Researcher: The target is the ribonuclease P protein component from Bellilinea, and the binder is a nanobody.

Target sequence: MKRKFRLRRSNDFKRVRQSGKSFTHPFVVLSVLSNEEGQLRIGITASKAVGSAVDRNRAKRRLRAVVDGLLPRMQAGWDVVLIARKPVLTADFEDLTQSVLELLTRAHVIVENGTRFDDRA

Starting nanobody: QVQLVESGGGVVQTGDSLMLSCTVSGHISSKAALGWFRQTPRKQREFVAAINRKFGFTIYGNSVKGRFTVSRDNAKNMVYLRMNSLKPEDTAVYFCAVGKNLLGFLMGPESIDYWGQGTQVTVSS

Structure prediction before any mutation:
């Protein structure tokens, strides 16, 4: 994930978690908050329940990889916080991707690129 | 070999509800997504709704969000589309589809693995 998309400050994480709208799945908690800067900024963290620092870092790496694959579909104007839950450590990568995609879609962060097929008989 | 058979199309009035069904025969991955596209004459197929088989995660096109509900019955290998508050612009041929995952439905028709034959829905004013 490019540095320009990173939400870096702990106060920004706190602000999004406290003032934003939250969505929960077994793998991930998503919090989103609109921003006036018109930028897309993404913070990834892991809950304490995930375990050791090694486990939390691995969980964050797995979620970062998911987000990297979804970045082209995410629109500007949002501060986004993803919180890994313990099942992220062992979850199938595709299942994680589907979970994050659904949450982002509910949060209106996903750009809809509806493709119409020209079906001429 | 995978086959998709839609049913439930018909002619209804503005404001009515209608439910489409699709039976999927053959083997599909537990990670697959099932869903619906629609097409009007001289236009490309438009994404409507999709549901992932394994967890029931759903996504919707903007034009139907809040009015349509996609669901599935894994035991019967079926996917459904409940359409509420129908409008004349919902008139289209509705196609059942199977894709690798939910993202495939957002990427468009070229990412779909299997299609049904389609069922006509006509909404009269």
């Amino acid at each position: 994930m490019k540095r320009k998309f990173r939400l870096r400050r702990s106060n920004d994480f706190k602000r999004v978690r406290q003032s934003g709208k939250s969505f929960t799945h077994p793998f991930v908690v998503l919090s989103v908050l609109s921003n006036e800067e018109g930028q897309l900024r993404i913070g990834i963290t892991a809950s304490k329940a995930v375990g050791s620092a090694v486990d939390r870092n691995r969980a964050k790496r797995r979620l970062r990889a998911v987000v990297d694959g979804l970045l082209p579909r995410m629109q500007a104007g949002w501060d986004v916080v993803l919180i890994a839950r313990k099942p992220v450590l062992t979850a199938d990568f595709e299942d994680l991707t589907q979970s994050v995609l659904e949450l982002l879609t509910r949060a209106h962060v996903i750009v809809e690129n509806g493709t119409r097929f020209d079906d001429r008989a | 070999q995978v086959q998709l058979v839609e049913s439930g199309g018909g002619v209804v009035q503005t404001g009515d509800s209608l439910m489409l069904s699709c039976t999927v025969s053959g083997h599909i991955s537990s990670k697959a997504a099932l869903g619906w596209f629609r097409q009007t004459p001289r236009k490309q197929r438009e994404f409507v709704a999709a549901i992932n088989r394994k967890f029931g995660f759903t996504i919707y096109g903007n034009s139907v969000k809040g009015r349509f509900t996609v669901s599935r019955d894994n035991a019967k290998n079926m996917v459904y589309l409940r359409m509420n508050s129908l409008k004349p612009e919902d008139t289209a041929v509705y196609f059942c589809a199977v894709g690798k995952n939910l993202l495939g439905f957002l990427m468009g028709p070229e990412s779909i693995d299997y299609w049904g034959q389609g069922t006509q829905v006509t909404v009269s004013s």

How does it sit?

Modeller: All structures and binding effects here are predictions from computer models, not measurements. Numbering runs sequentially along each chain. The nanobody lies mainly against the target helix spanning Glu94 to Arg106. From CDR2, Lys54 and Phe55 meet target Asp95, and Phe57, Thr58 and Ile59 follow along the helix. From CDR3, Asn101 and Leu102 hydrogen-bond to it, while Leu103 and Leu106 rest on target Leu101.

Researcher: What do F55I in CDR2 and L102P in CDR3 do together?

Modeller: They are predicted to weaken binding greatly, leaving no reliable pose. Phe55 lies against target Phe27 and Asp95, and Leu102 makes a backbone hydrogen bond to target Gln98. Proline lacks a backbone NH and could disturb that bond, but either replacement may be responsible.

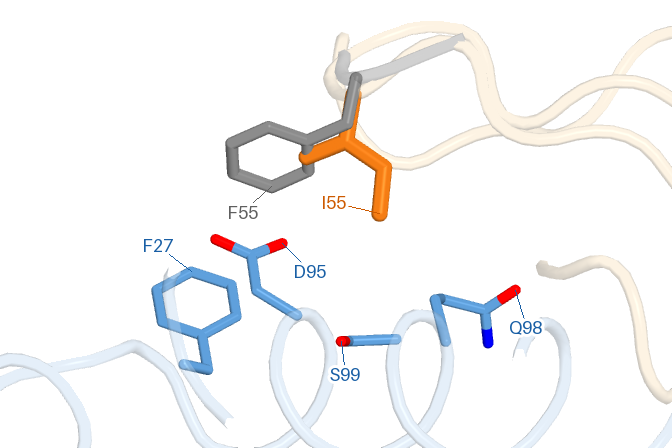
F55I laid onto the parent's pose near target Phe27 and Asp95, with the old side chain gray, the new one orange and target residues blue. These views use one predicted model apiece and draw its polar contacts as dashes; some don't hold up in repeat predictions, and the text doesn't count them.

Researcher: And N101H, in CDR3?

Modeller: This variant is predicted to weaken binding. Histidine touches target Glu94 and Gln98 but loses asparagine's hydrogen bond to Glu94, and neighbouring Leu102 loses its backbone bond. New contacts from binder Asn52 and Leu103 apparently do not compensate.

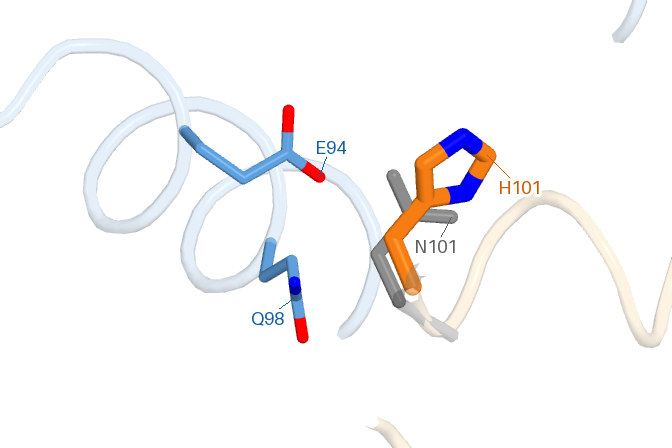
N101H beside target Glu94 and Gln98.

Researcher: What about F57Y with L103F?

Modeller: Predicted binding weakens sharply, and the model cannot place the nanobody with confidence. Phe57 nestles among target His25, Gln98, Ser99 and Glu102, while Leu103 meets target Arg73 and Leu101. Both replacements add bulk, so either could crowd its site.

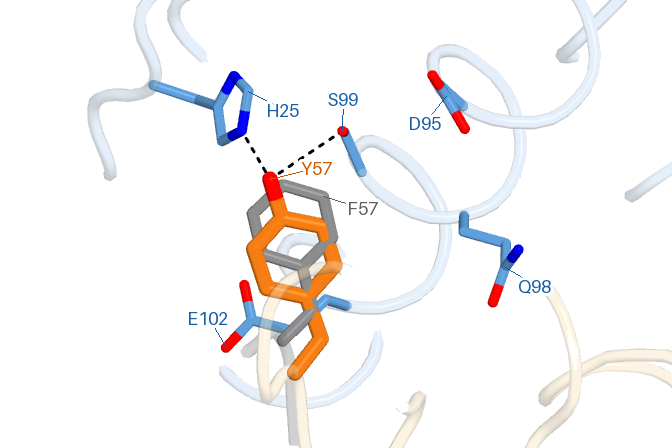
F57Y among target His25, Gln98, Ser99 and Glu102.

Researcher: How does T58A fare?

Modeller: It is predicted to weaken binding. Thr58 makes a backbone hydrogen bond to target Glu102, whereas alanine hardly reaches that residue. Alanine has the same backbone atoms, so threonine's side chain probably helps position them. Binder Phe55 also slips off target Phe27.

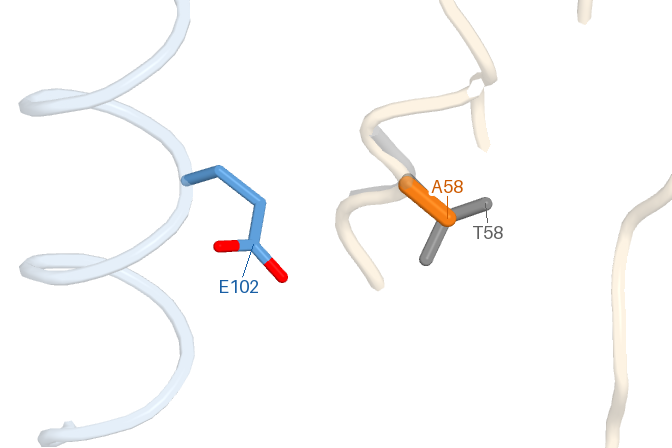
T58A next to target Glu102.

Researcher: Suppose K31R in CDR1 is combined with F105Y in CDR3.

Modeller: The pair is predicted to weaken binding severely, with no dependable pose. Lys31 forms a salt bridge with target Asp92, and Phe105 has no consistent target contact. Arginine keeps the charge, so the contacts offer little explanation.

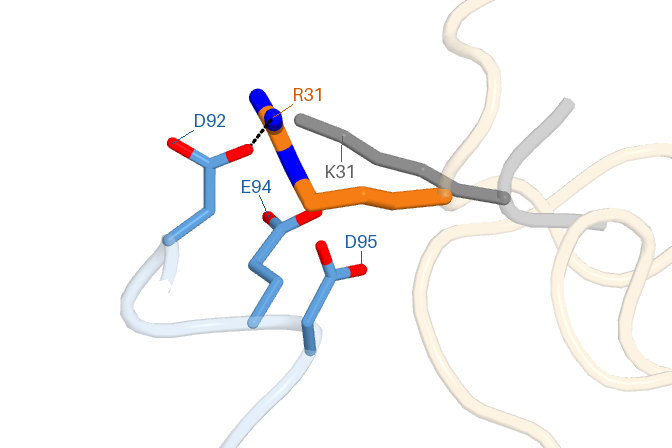
K31R near target Asp92, Glu94 and Asp95.

Researcher: What happens with L106T?

Modeller: This alone is predicted to weaken binding greatly, and the pose becomes uncertain. Binder Leu106 rests on target Leu101. Threonine's hydroxyl may be poorly accommodated against that hydrophobic surface.

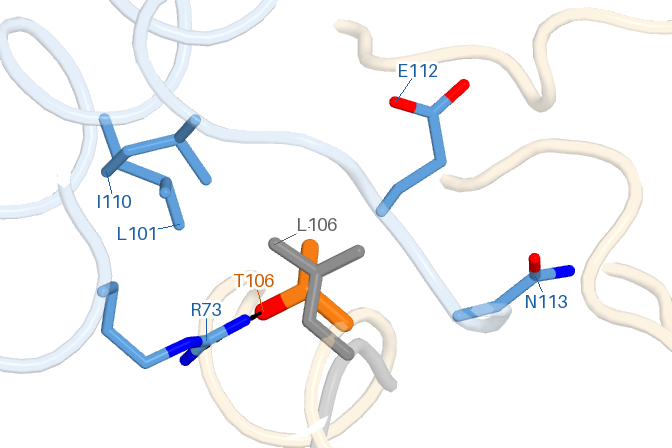
L106T near target Arg73, Leu101 and Ile110.

Researcher: And L102S with L103Y?

Modeller: The prediction is much weaker binding, without a credible pose. Serine would offer less surface to target Gln98, and tyrosine would bring a large polar ring toward target Arg73 and Leu101. Their effects cannot be separated.

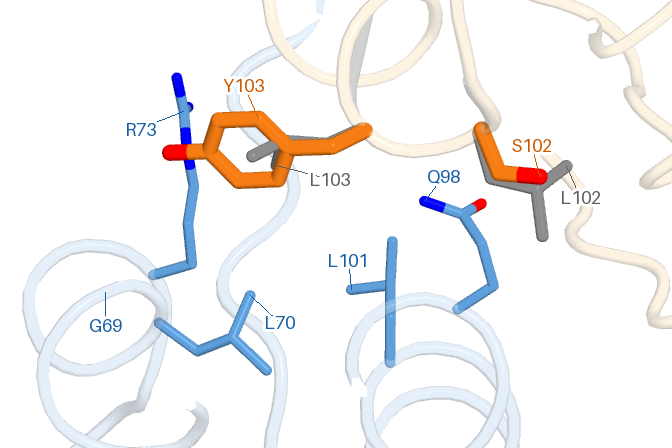
L102S and L103Y laid onto the parent's pose near target Arg73, Gln98 and Leu101.

Researcher: How about F57M with L102Y?

Modeller: Together they are predicted to weaken binding drastically, and no clear pose emerges. Both original side chains touch target Gln98. Removing a ring on one side and adding one on the other may spoil that fit.

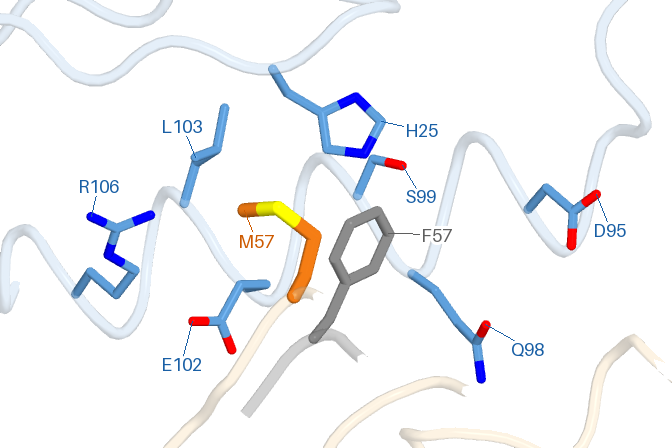
F57M among target His25, Gln98, Ser99 and Glu102.

Researcher: What does M107Q do in CDR3?

Modeller: Predicted binding is essentially unchanged. Methionine only grazes target Arg73, and glutamine merely brushes Arg73 and Asn113, so neither seems to contribute much. The starting design remains the parent sequence.

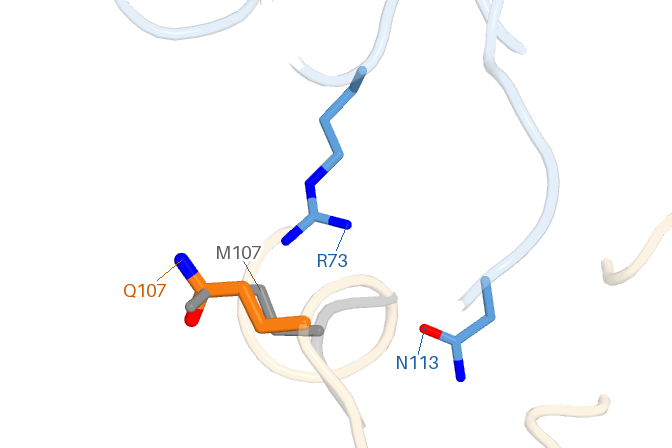
M107Q near target Arg73 and Asn113.

Researcher: And F55M with M107D?

Modeller: This variant is predicted to strengthen binding, and it becomes the parent sequence. Asp107 forms a salt bridge with target Arg73, while Met55 keeps contact with target Asp95 but leaves Phe27. The pose shifts: binder Thr58 adds a hydrogen bond to target Glu102, Leu103 reaches target Leu70, and Lys31 loses its salt bridge. The new charge pair is a plausible cause, though neither replacement appears alone.

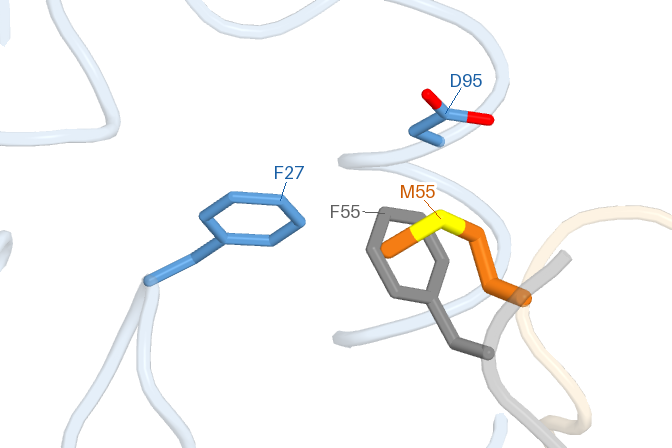
F55M beside target Phe27 and Asp95.

Researcher: On that parent, what does F57T do?

Modeller: It is predicted to weaken binding. Of the ring's partners, threonine keeps only target Glu102, losing His25, Gln98 and Ser99. Binder Thr58 also loses both hydrogen bonds to Glu102, suggesting that the ring fills this site and steadies its neighbour.

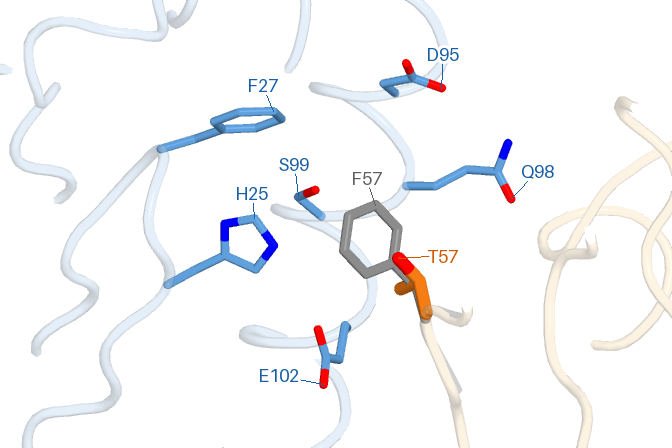
F57T among target His25, Gln98, Ser99 and Glu102.

Researcher: What about L106V?

Modeller: Valine is predicted to strengthen binding, and joins the parent sequence. It keeps leucine's contacts with target Leu101 and Ile110 and adds Arg73, while framework Lys65 gains a hydrogen bond to the backbone of target Arg106. A shorter side chain may let the surfaces settle closer. Threonine has a similar shape, so its result on the earlier parent suggests that being nonpolar matters too.

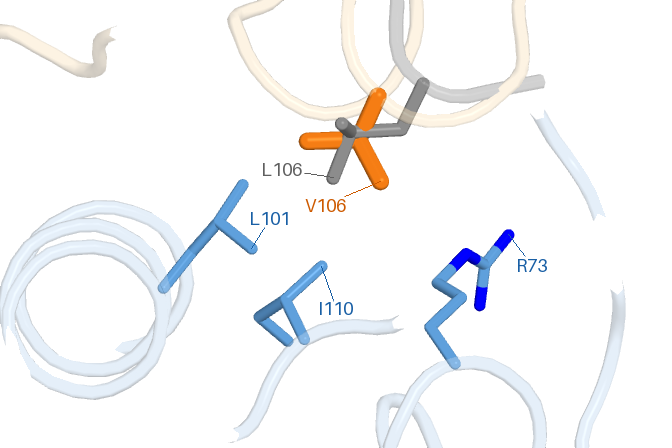
L106V against target Arg73, Leu101 and Ile110.

Researcher: And L102I?

Modeller: It is predicted to weaken binding greatly, with no trustworthy pose, so the parent sequence stays. Leu102 touches target Gln98 through both side chain and backbone. Isoleucine is the same size but branches nearer the backbone, which may distort that arrangement.

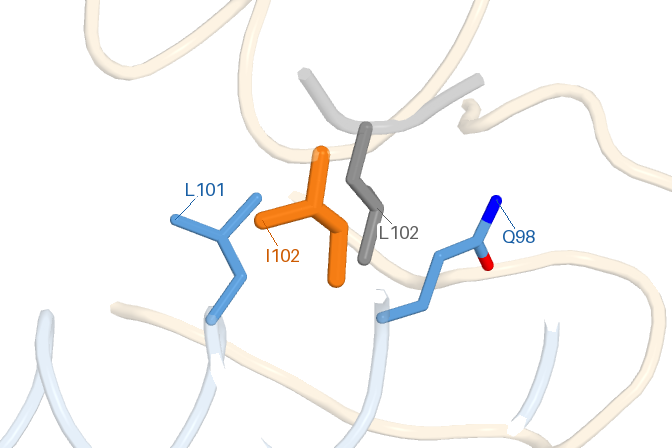
L102I near target Gln98 and Leu101.

Researcher: What comes of N101S with D107V?

Modeller: Predicted binding is far weaker. Serine loses the hydrogen bond to target Glu94, probably being too short, and uncharged valine gives up the salt bridge to target Arg73. Both only skim the target, and each loss may contribute.

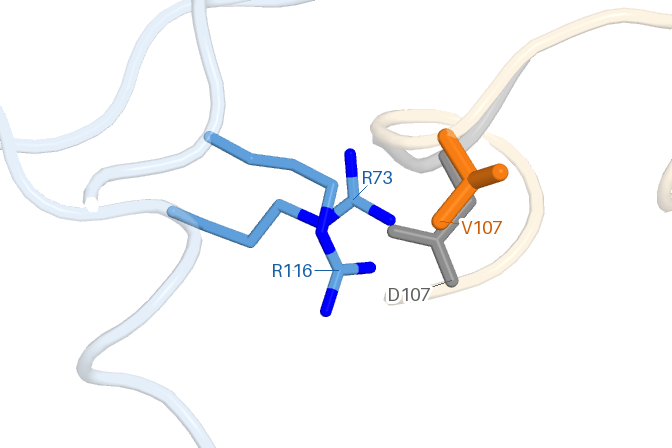
D107V near target Arg73 and Arg116.

Researcher: And T58A with V106L?

Modeller: These are predicted to weaken binding. Ala58 loses both hydrogen bonds to target Glu102. Leu106 keeps only target Leu101, and binder Lys65 loses its bond to target Arg106. This agrees with the earlier single replacements at both positions.

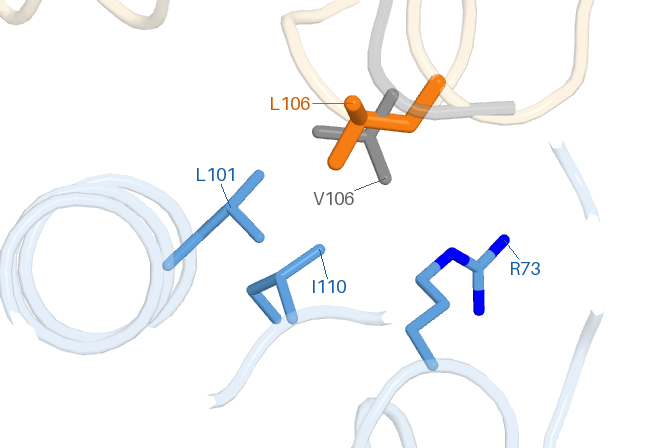
V106L near target Arg73, Leu101 and Ile110.

Researcher: Which design is best overall?

Modeller: The one carrying F55M, L106V and M107D. It is predicted to bind much more strongly than the start, with moderate confidence in the modelled interface.

Final sequence: QVQLVESGGGVVQTGDSLMLSCTVSGHISSKAALGWFRQTPRKQREFVAAINRKMGFTIYGNSVKGRFTVSRDNAKNMVYLRMNSLKPEDTAVYFCAVGKNLLGFVDGPESIDYWGQGTQVTVSS

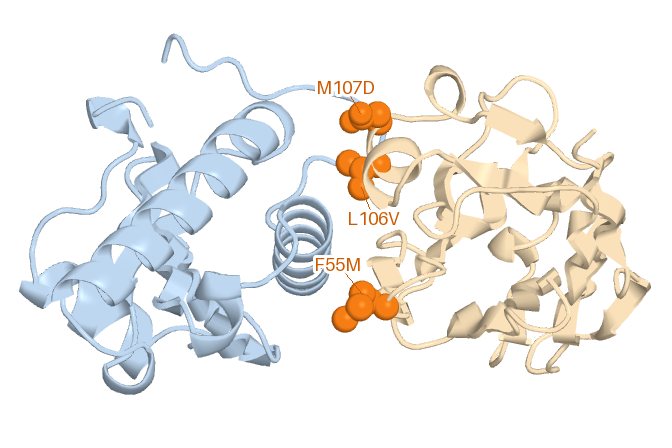
The final complex, with the target pale blue, the binder pale orange and the side chains that differ from the start as orange spheres.

Researcher: What does this target want from a binder?

Modeller: The predictions favor a close fit along the target helix. In CDR2, that means phenylalanine at 57 to span target His25, Gln98, Ser99 and Glu102, and threonine at 58 to hydrogen-bond Glu102. Lys54 and Met55 cover target Asp95, while framework Asn62 and Lys65 bond to the loop beyond the helix.

In CDR3, they favor asparagine at 101 for target Glu94, leucine at 102 for Gln98, and compact, nonpolar valine at 106 against Leu101 and Ile110. Leucine at 103 and an acidic side chain at 107, both facing target Arg73, also look suitable, though that evidence comes from paired replacements.

They disfavor trimming binder positions 57 or 58, histidine at 101, a hydroxyl at 106, and even a change as modest as isoleucine at 102.